Engineer: What surface does this minibinder cover on the type VI secretion lipoprotein TssJ?

The target is: MASLAQKLGFIFLALMLSGCGVADRVGSRFDDTWAGDLFANPERVQVAVEAGDSVNPDVDGDPLSVVVRIYQLTERPPFATASPRQLWRDDEAALGDSLLSRRELTVLPGERAVDTAALAPRAQFVGVAAFFRNTVSGAWHVLFDAEALREGGWLGASDGVRLRLVGDRIEVERGENLLSE

The starting binder is: SEEDLSDFEKENYYFSRMNRSIKQGDLDAAAAYMRLFQGYVEETGREFTEQERALMALLFYLLYLRAAAQ

Backbone model:
């Protein structure tokens, strides 16, 4: 028979997994159900992020994980001109009315994460920010044109935009033709 | 070294050390790093990502298995 410790551990693990990430997909707002989004707007944006083994090194050269945020935006200037700290601390204030949606993922060195979300009808841009320790010398954010995504057929069931995080910069592996200036 | 890191850099530092400790089988070090990581995320008020929650859940499961084996 399972011990009390085993039963409590399983219950705790189930509770942790139930709270993990699922809330972002299901309960962000009453009118933003995941099922309603899928049926009402079948167009989806997929962003795959792969981190190199030496990504985001600390002062000793040890690679660190990176938090990546994916924004859907009505206009580009607030995102294009924001500092990484402004976005990190209060992206709702930095992006203001341009912000339609915000999703977040974490990538460990040498690992990959994928985000898929319904493309909002008013979205003009998809912005991706990687919060590297050092953003002075690297390309820490990129923008994609939502019209180019639609016209190029990227919103179907196939592979979407693919990014690689190398050192302190984002490299576009798939979707470079979709970049907004 | 840890001192001089910004708060979001500290999150990444401790999360990465938690993962490395898990891979090395040092669950006590991993748990210590997890507590520090959680503290810095809670100070910012942001939610944990799906990937962060998954790694923490894995660590709790491994700690549970160790306790059950004793």
């Amino acid at each position: 028979m399972a011990s009390l410790a085993q039963k409590l551990g399983f219950i705790f693990l189930a509770l942790m997994l139930s709270g993990c990430g699922v809330a972002d997909r299901v309960g962000s707002r009453f009118d933003d159900t995941w099922a309603g989004d899928l049926f009402a707007n079948p167009e989806r944006v997929q962003v795959a992020v792969e981190a190199g083994d030496s990504v985001n090194p600390d002062v000793d050269g040890d690679p660190l994980s990176v938090v990546v945020r994916i924004y859907q935006l009505t206009e580009r200037p607030p995102f294009a001109t924001a500092s990484p700290r402004q976005l990190w601390r209060d992206d709702e204030a930095a992006l203001g009315d341009s912000l339609l949606s915000r999703r977040e993922l974490t990538v460990l060195p040498g690992e990959r994460a994928v985000d898929t979300a319904a493309l909002a009808p008013r979205a003009q841009f998809v912005g991706v920010a990687a919060f590297f320790r050092n953003t002075v010398s690297g390309a820490w954010h990129v923008l994609f044109d939502a019209e180019a995504l639609r016209e190029g057929g990227w919103l179907g069931a196939s592979d979407g935009v693919r990014l690689r995080l190398v050192g302190d910069r984002i490299e576009v592996e798939r979707g470079e033709n979709l970049l907004s200036e | 070294s840890e001192e001089d890191l910004s708060d979001f850099e500290k999150e990444n530092y401790y999360f990465s050390r938690m993962n490395r400790s898990i891979k090395q089988g040092d669950l006590d070090a991993a748990a210590a790093y997890m507590r520090l990581f959680q503290g810095y995320v809670e100070e910012t008020g942001r939610e944990f990502t799906e990937q962060e929650r998954a790694l923490m859940a894995l660590l709790f499961y491994l700690l549970y298995l160790r306790a059950a084996a004793q």

Analyst: Its first helix lies across target Leu64, Ser65, Leu108 and Phe131 and reaches Trp88, while its third helix and the preceding loop meet the strand around target Thr106. All structures and binding changes here are computed, and none is confirmed by measurement.

Engineer: Call the best design so far the parent. In binder helix 1, Asp7 has no stable contact and Glu11 grazes target Trp88. True or false: the replacements D7E and E11I cost binding.

Analyst: False; predicted binding improves, and this variant becomes the parent. Glu7 forms a salt bridge with target Arg89, and Ile11 rests against Trp88. Longer reach and hydrophobic packing may both help.

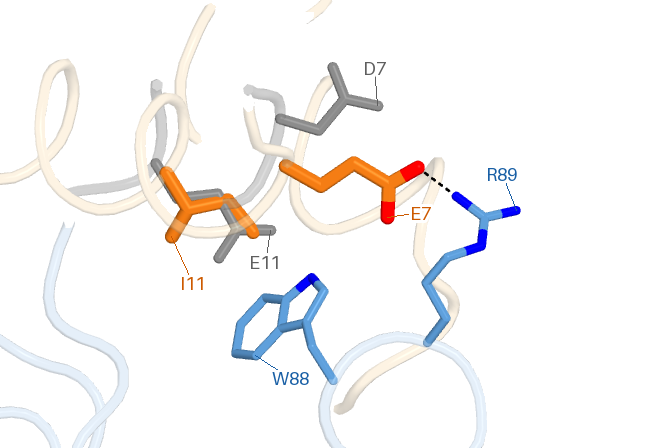
D7E and E11I, with old side chains gray, new ones orange, and target Trp88 and Arg89 blue. Here and below, any dashes link polar atoms that lie close in one sampled model; the text follows the consensus of the predictions, so the two can differ.

Engineer: Binder Phe15 lies against target Ser65, Thr106 and Leu108. Should I expect F15L to change binding?

Analyst: Expect it to stay about the same, so the parent stands. Leucine keeps only Leu108, which suggests that this hydrophobic contact is the useful one.

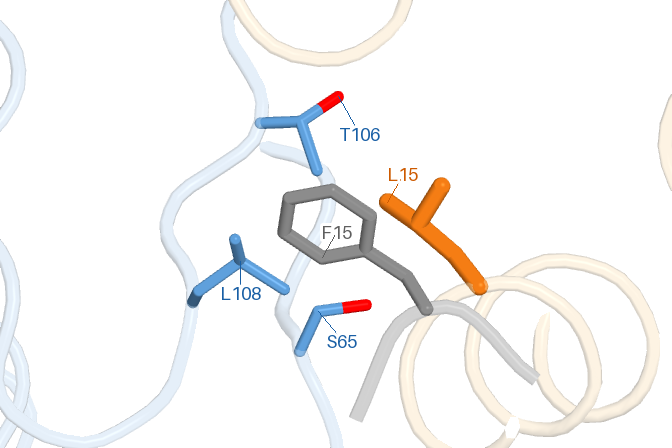
F15L beside target Ser65, Thr106 and Leu108.

Engineer: Binder loop residue Arg46 touches target Trp88 and pairs with Glu104, close to Arg69. Binder Tyr61, in helix 3, touches target Phe12. How does R46Q with Y61L stack up?

Analyst: Behind the parent in predicted binding. Gln46 only brushes those neighbours, and Leu61 moves to target Leu13. Losing the Glu104 bridge may outweigh relieving repulsion from Arg69, though neither replacement is isolated.

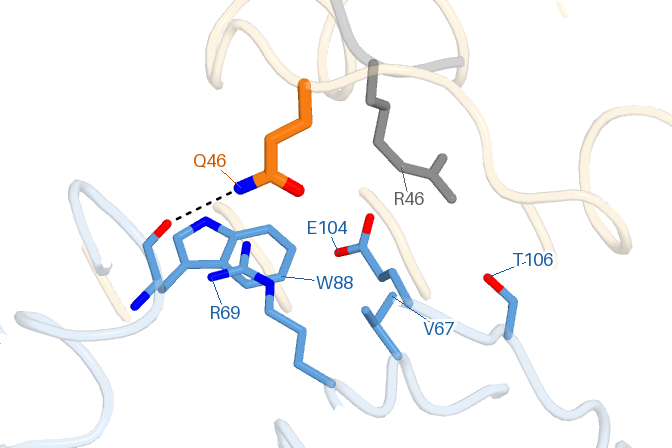
R46Q among target Arg69, Trp88 and Glu104.

Engineer: Binder Phe8 nestles against target Trp88, Phe131 and Phe132. Is F8G, with Y61T at the target Phe12 contact, beneficial, detrimental or neutral?

Analyst: Detrimental, as modelled. Thr61 keeps its contact, but Gly8 hardly reaches Trp88 and the binder shifts. Removing the ring probably empties an aromatic pocket, and glycine may loosen the helix.

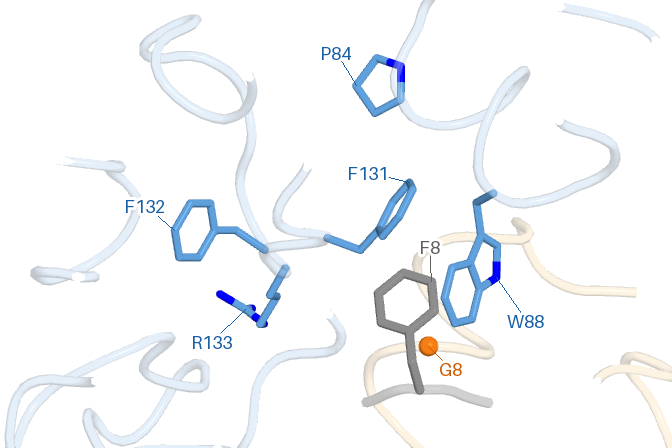
F8G beside target Trp88, Phe131 and Phe132.

Engineer: F8E and F15L replace both of those helix 1 rings. L36K changes a noncontacting helix 2 residue, and R53K a helix 3 residue grazing target Gly19. True or false: together they cost binding.

Analyst: True, and the predicted loss is large. Glu8 retains only target Trp88, Leu15 only Leu108, and neither lysine engages. Since F15L alone is tolerated, I suspect the charge placed among aromatic rings.

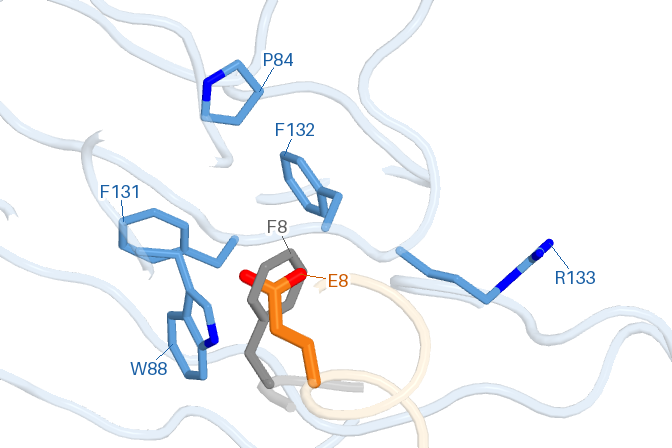
F8E beside target Trp88, Phe131 and Phe132.

Engineer: Should F8W, in that same aromatic pocket, leave binding intact or change it?

Analyst: Change it for the better, by prediction, and it joins the parent. Trp8 keeps target Trp88 and Phe131, adds Pro84 and Arg85, and hydrogen-bonds to the Phe132 backbone. The indole plausibly fills more space while supplying a donor that phenylalanine lacks.

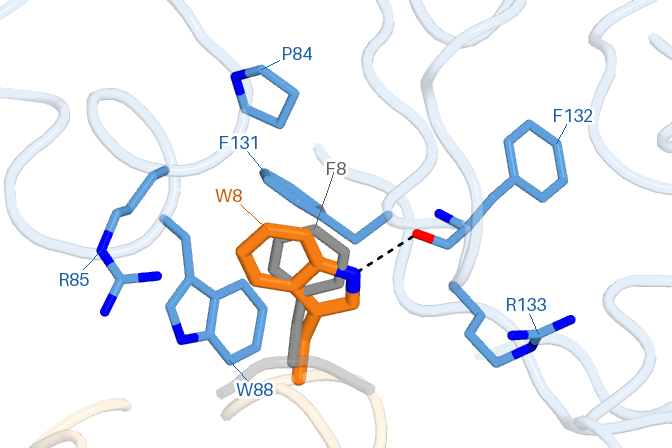
F8W among target Pro84, Arg85, Trp88, Phe131 and Phe132.

Engineer: Binder Arg66, late in helix 3, has no lasting target contact. How does R66E compare with the parent?

Analyst: Roughly level in the predictions, so it is not kept. Glutamate finds no partner either, probably explaining why the charge reversal matters little.

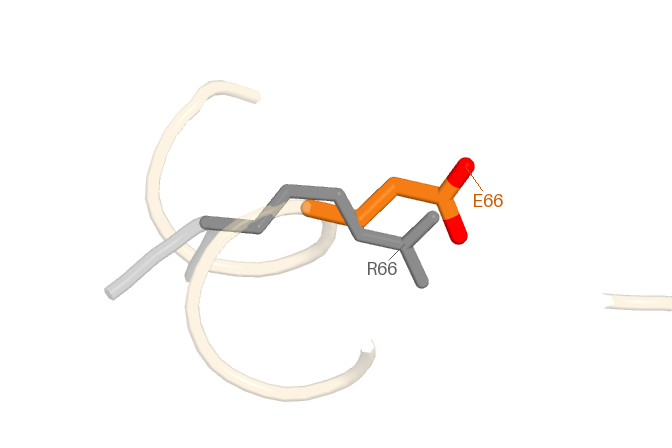
R66E, with no target residue close enough to draw.

Engineer: Binder Asn12 hydrogen-bonds to the backbone of target Ser65 and Phe131, while binder Ala32, in helix 2, is off the interface. Which label fits N12Q with A32G?

Analyst: Strongly detrimental, computationally. The binder shifts, Gln12 has no stable partner, and salt bridges to target Asp62 and Glu111 disappear. The longer amide or a helix weakened by glycine could be responsible; this pair cannot separate them.

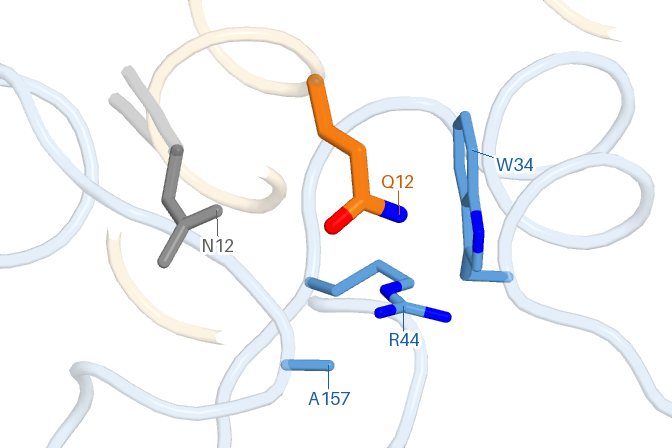
N12Q, with the old binder laid onto the new pose near target Trp34, Arg44 and Ala157.

Engineer: N12M removes that amide, F15L and N19T alter contacts with target Leu108, and E47L changes a loop residue skimming target Glu104. True or false: binding suffers.

Analyst: True; predicted binding falls sharply. The binder cannot be placed reliably, so its new contacts are unknown. Methionine's inability to replace the amide's hydrogen bonds is one plausible cause.

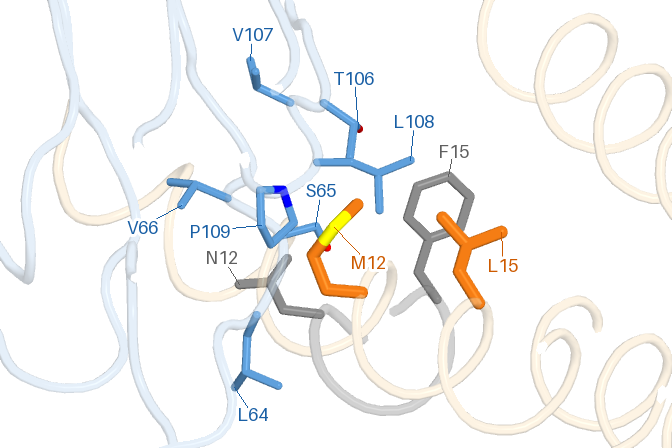
N12M and F15L laid onto the earlier pose, near target Ser65, Thr106 and Leu108.

Engineer: Should I expect W8F with N12Q, at the aromatic pocket and the backbone-binding position, to change binding?

Analyst: Expect it roughly intact; the parent stays. Phe8 loses tryptophan's extra contacts, while Gln12 lies along target Ser65, Val66 and Val67 and bonds to the Val67 and Phe131 backbones. Since phenylalanine alone trails tryptophan, glutamine appears to compensate.

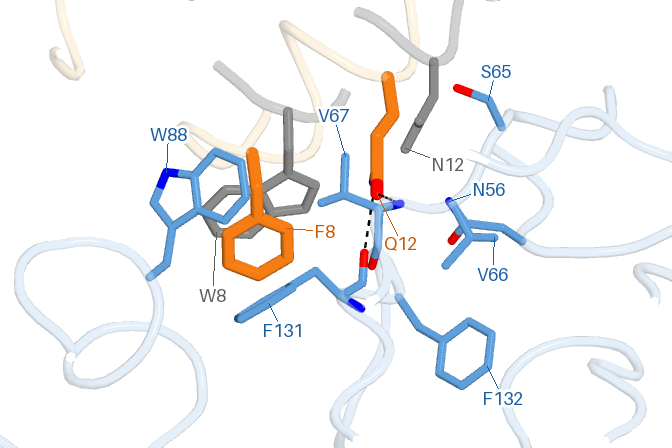
N12Q and W8F with target Ser65, Val67, Trp88 and Phe131.

Engineer: Binder Arg17 pairs with target Asp62, and binder Leu63, in helix 3, has no steady partner. Where does R17K with L63V stand?

Analyst: About level in predicted binding, and it is not adopted. Neither new residue holds a target contact, so that salt bridge seems dispensable.

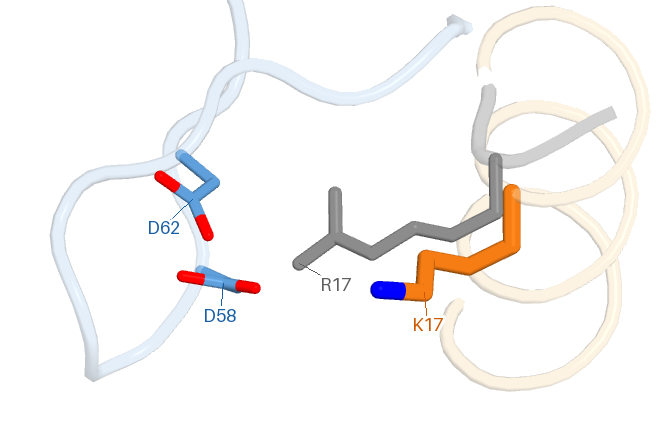
R17K near target Asp58 and Asp62.

Engineer: Binder Asn19 leans on target Leu108. Choose a label for N19A.

Analyst: Neutral, as computed, leaving the parent unchanged. Alanine still touches Leu108, so the amide looks unnecessary. Bridges to target Arg89 and Glu111 also lapse without evident cost.

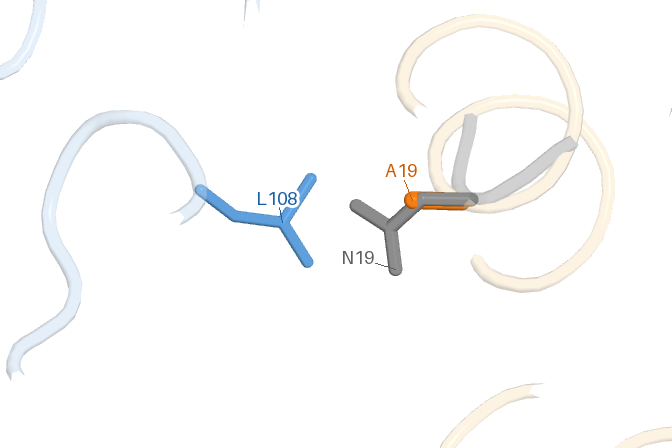
N19A beside target Leu108.

Engineer: Binder Trp8 spans target Pro84, Arg85, Trp88 and Phe131. True or false: W8Y costs binding.

Analyst: True, a loss is predicted. Tyrosine also bonds to the target Phe132 backbone but misses Pro84 and Arg85, suggesting that the hydrogen bond cannot substitute for the indole's breadth.

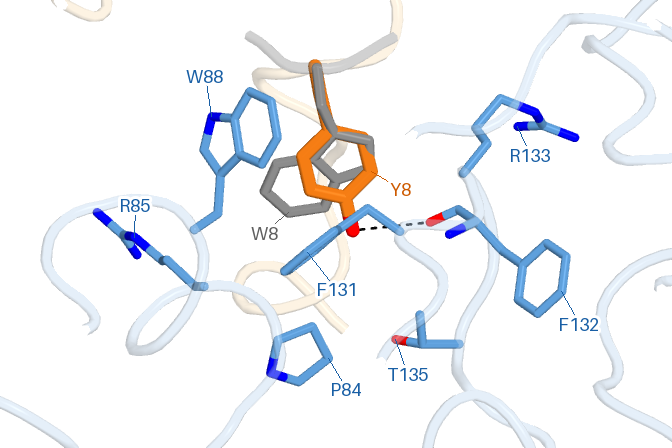
W8Y among target Pro84, Arg85, Trp88 and Phe132.

Engineer: N12E changes the amide facing target Ser65 and Phe131, and A57S a helix 3 residue brushing target Phe12. Is binding left intact or changed?

Analyst: Changed much for the worse, by prediction, with no dependable placement. A carboxylate cannot donate hydrogen bonds to backbone carbonyls and is costly to bury, a likely cause, although A57S may contribute.

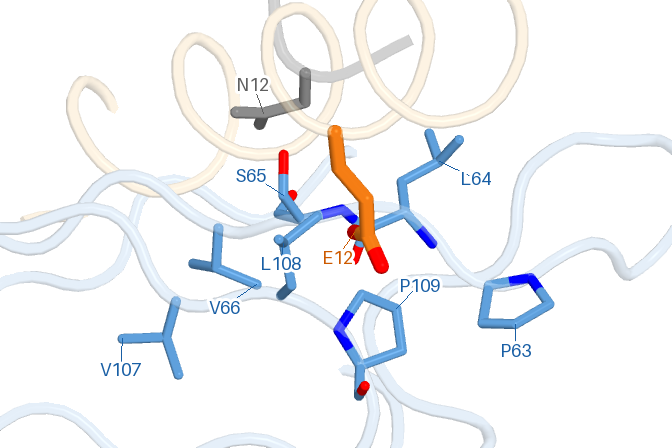
N12E laid onto the earlier pose, near target Leu64, Ser65 and Val66.

Engineer: Binder Glu9 touches target Arg133, and binder Glu52, in helix 3, hydrogen-bonds to target Thr106. How does E9D with E52S fare?

Analyst: Far behind the parent, as modelled. Asp9 still touches Arg133, but Ser52 loses Thr106. Serine may be too short to secure helix 3, though the two effects are not separated.

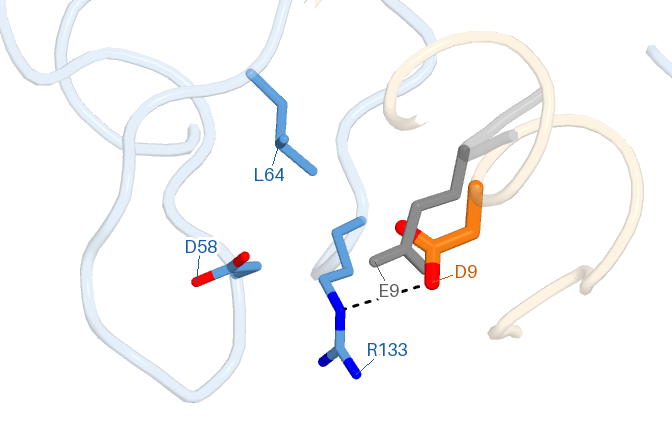
E9D near target Asp58, Leu64 and Arg133.

Engineer: Take N12Q at the backbone site with S6L, T44A and F60D. Binder Ser6 is a noncontacting loop residue, Thr44 in helix 2 touches target Trp88, and Phe60 in helix 3 grazes target Phe12. Which label?

Analyst: Beneficial, in the predictions, and all four enter the parent. The pose shifts, and Gln12 bonds to target Ser65, Val67 and Phe131. Leu6 skims target Arg85 and Arg133, Ala44 scarcely meets Trp88, and Asp60 has no partner. Glutamine's reach may help, but it cannot take sole credit, and its result alongside A32G suggests that context matters.

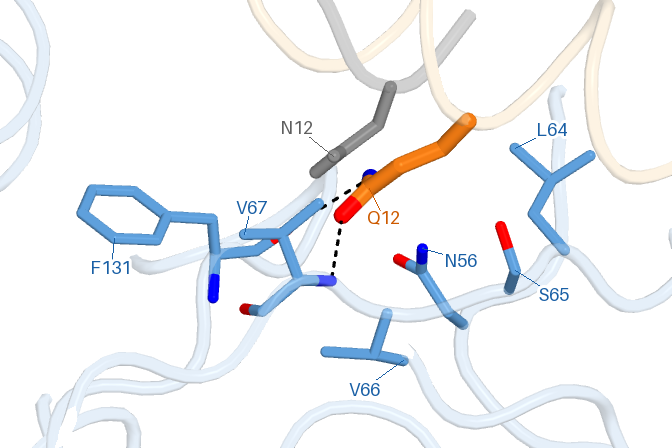
N12Q against target Ser65, Val66, Val67 and Phe131.

Engineer: L6S, W8F, I11E and Q12N restore starting residues at that loop, the aromatic pocket, the target Trp88 contact and the backbone site. True or false: this costs binding.

Analyst: True, heavily so in the predictions, and no reliable pose emerges. Giving up several neighbouring contacts at once probably undermines helix 1's hold.

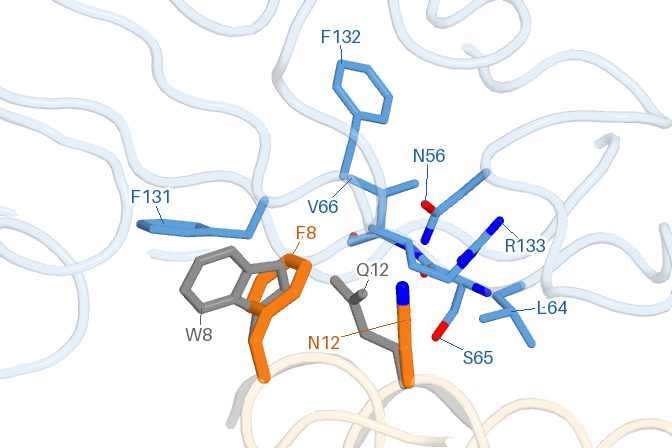
W8F and Q12N laid onto the earlier pose, near target Ser65, Phe131 and Phe132.

Engineer: Binder Met34, in helix 2, and Arg66 both lack stable target contacts. Should M34R with R66E change binding?

Analyst: Predicted binding stays about level, and the parent stands. Neither new charge engages the target, which presumably explains it.

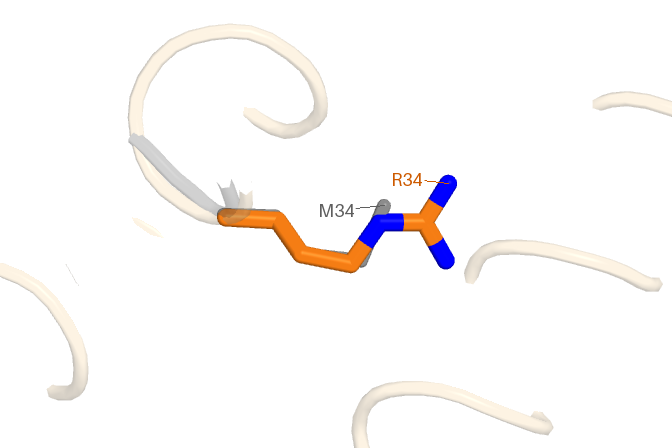
M34R, with no target residue close enough to draw.

Engineer: Which design comes out best overall?

Analyst: The one carrying S6L, D7E, F8W, E11I, N12Q, T44A and F60D. It is predicted to bind far better than the start, with a confidently modelled interface.

Its sequence is: SEEDLLEWEKIQYYFSRMNRSIKQGDLDAAAAYMRLFQGYVEEAGREFTEQERALMALLDYLLYLRAAAQ

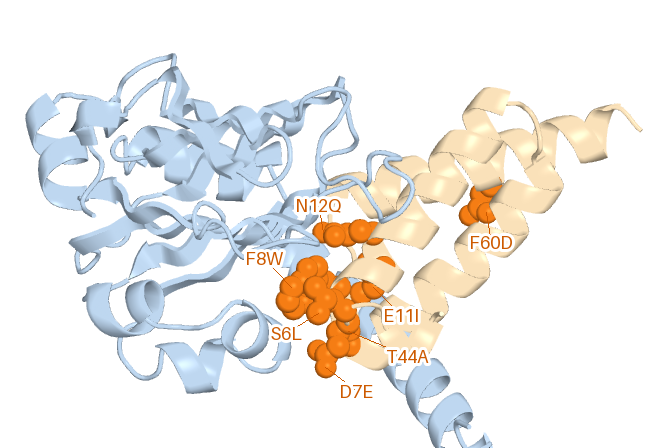
The final complex, with the target pale blue, the binder pale orange and side chains that differ from the start as orange spheres.

Engineer: What does this target want from a binder?

Analyst: The predictions favor tryptophan at binder position 8, filling the pocket around target Trp88 and Phe131, and a neutral amide at 12 to bond with exposed target backbone, glutamine in the best design. Binder Glu7 and Ile11 are favored as a pair, facing target Arg89 and Trp88. Keeping binder Arg46 and Glu52 against target Glu104 and Thr106, and binder Glu9 against target Arg133, also looks prudent, though that evidence comes from combined replacements.

There is more freedom near target Leu108, where binder position 15 accepts leucine and 19 accepts alanine. Avoid smaller or charged residues at binder position 8, and be wary of acidic or nonpolar ones at 12 and of glycine within the helices.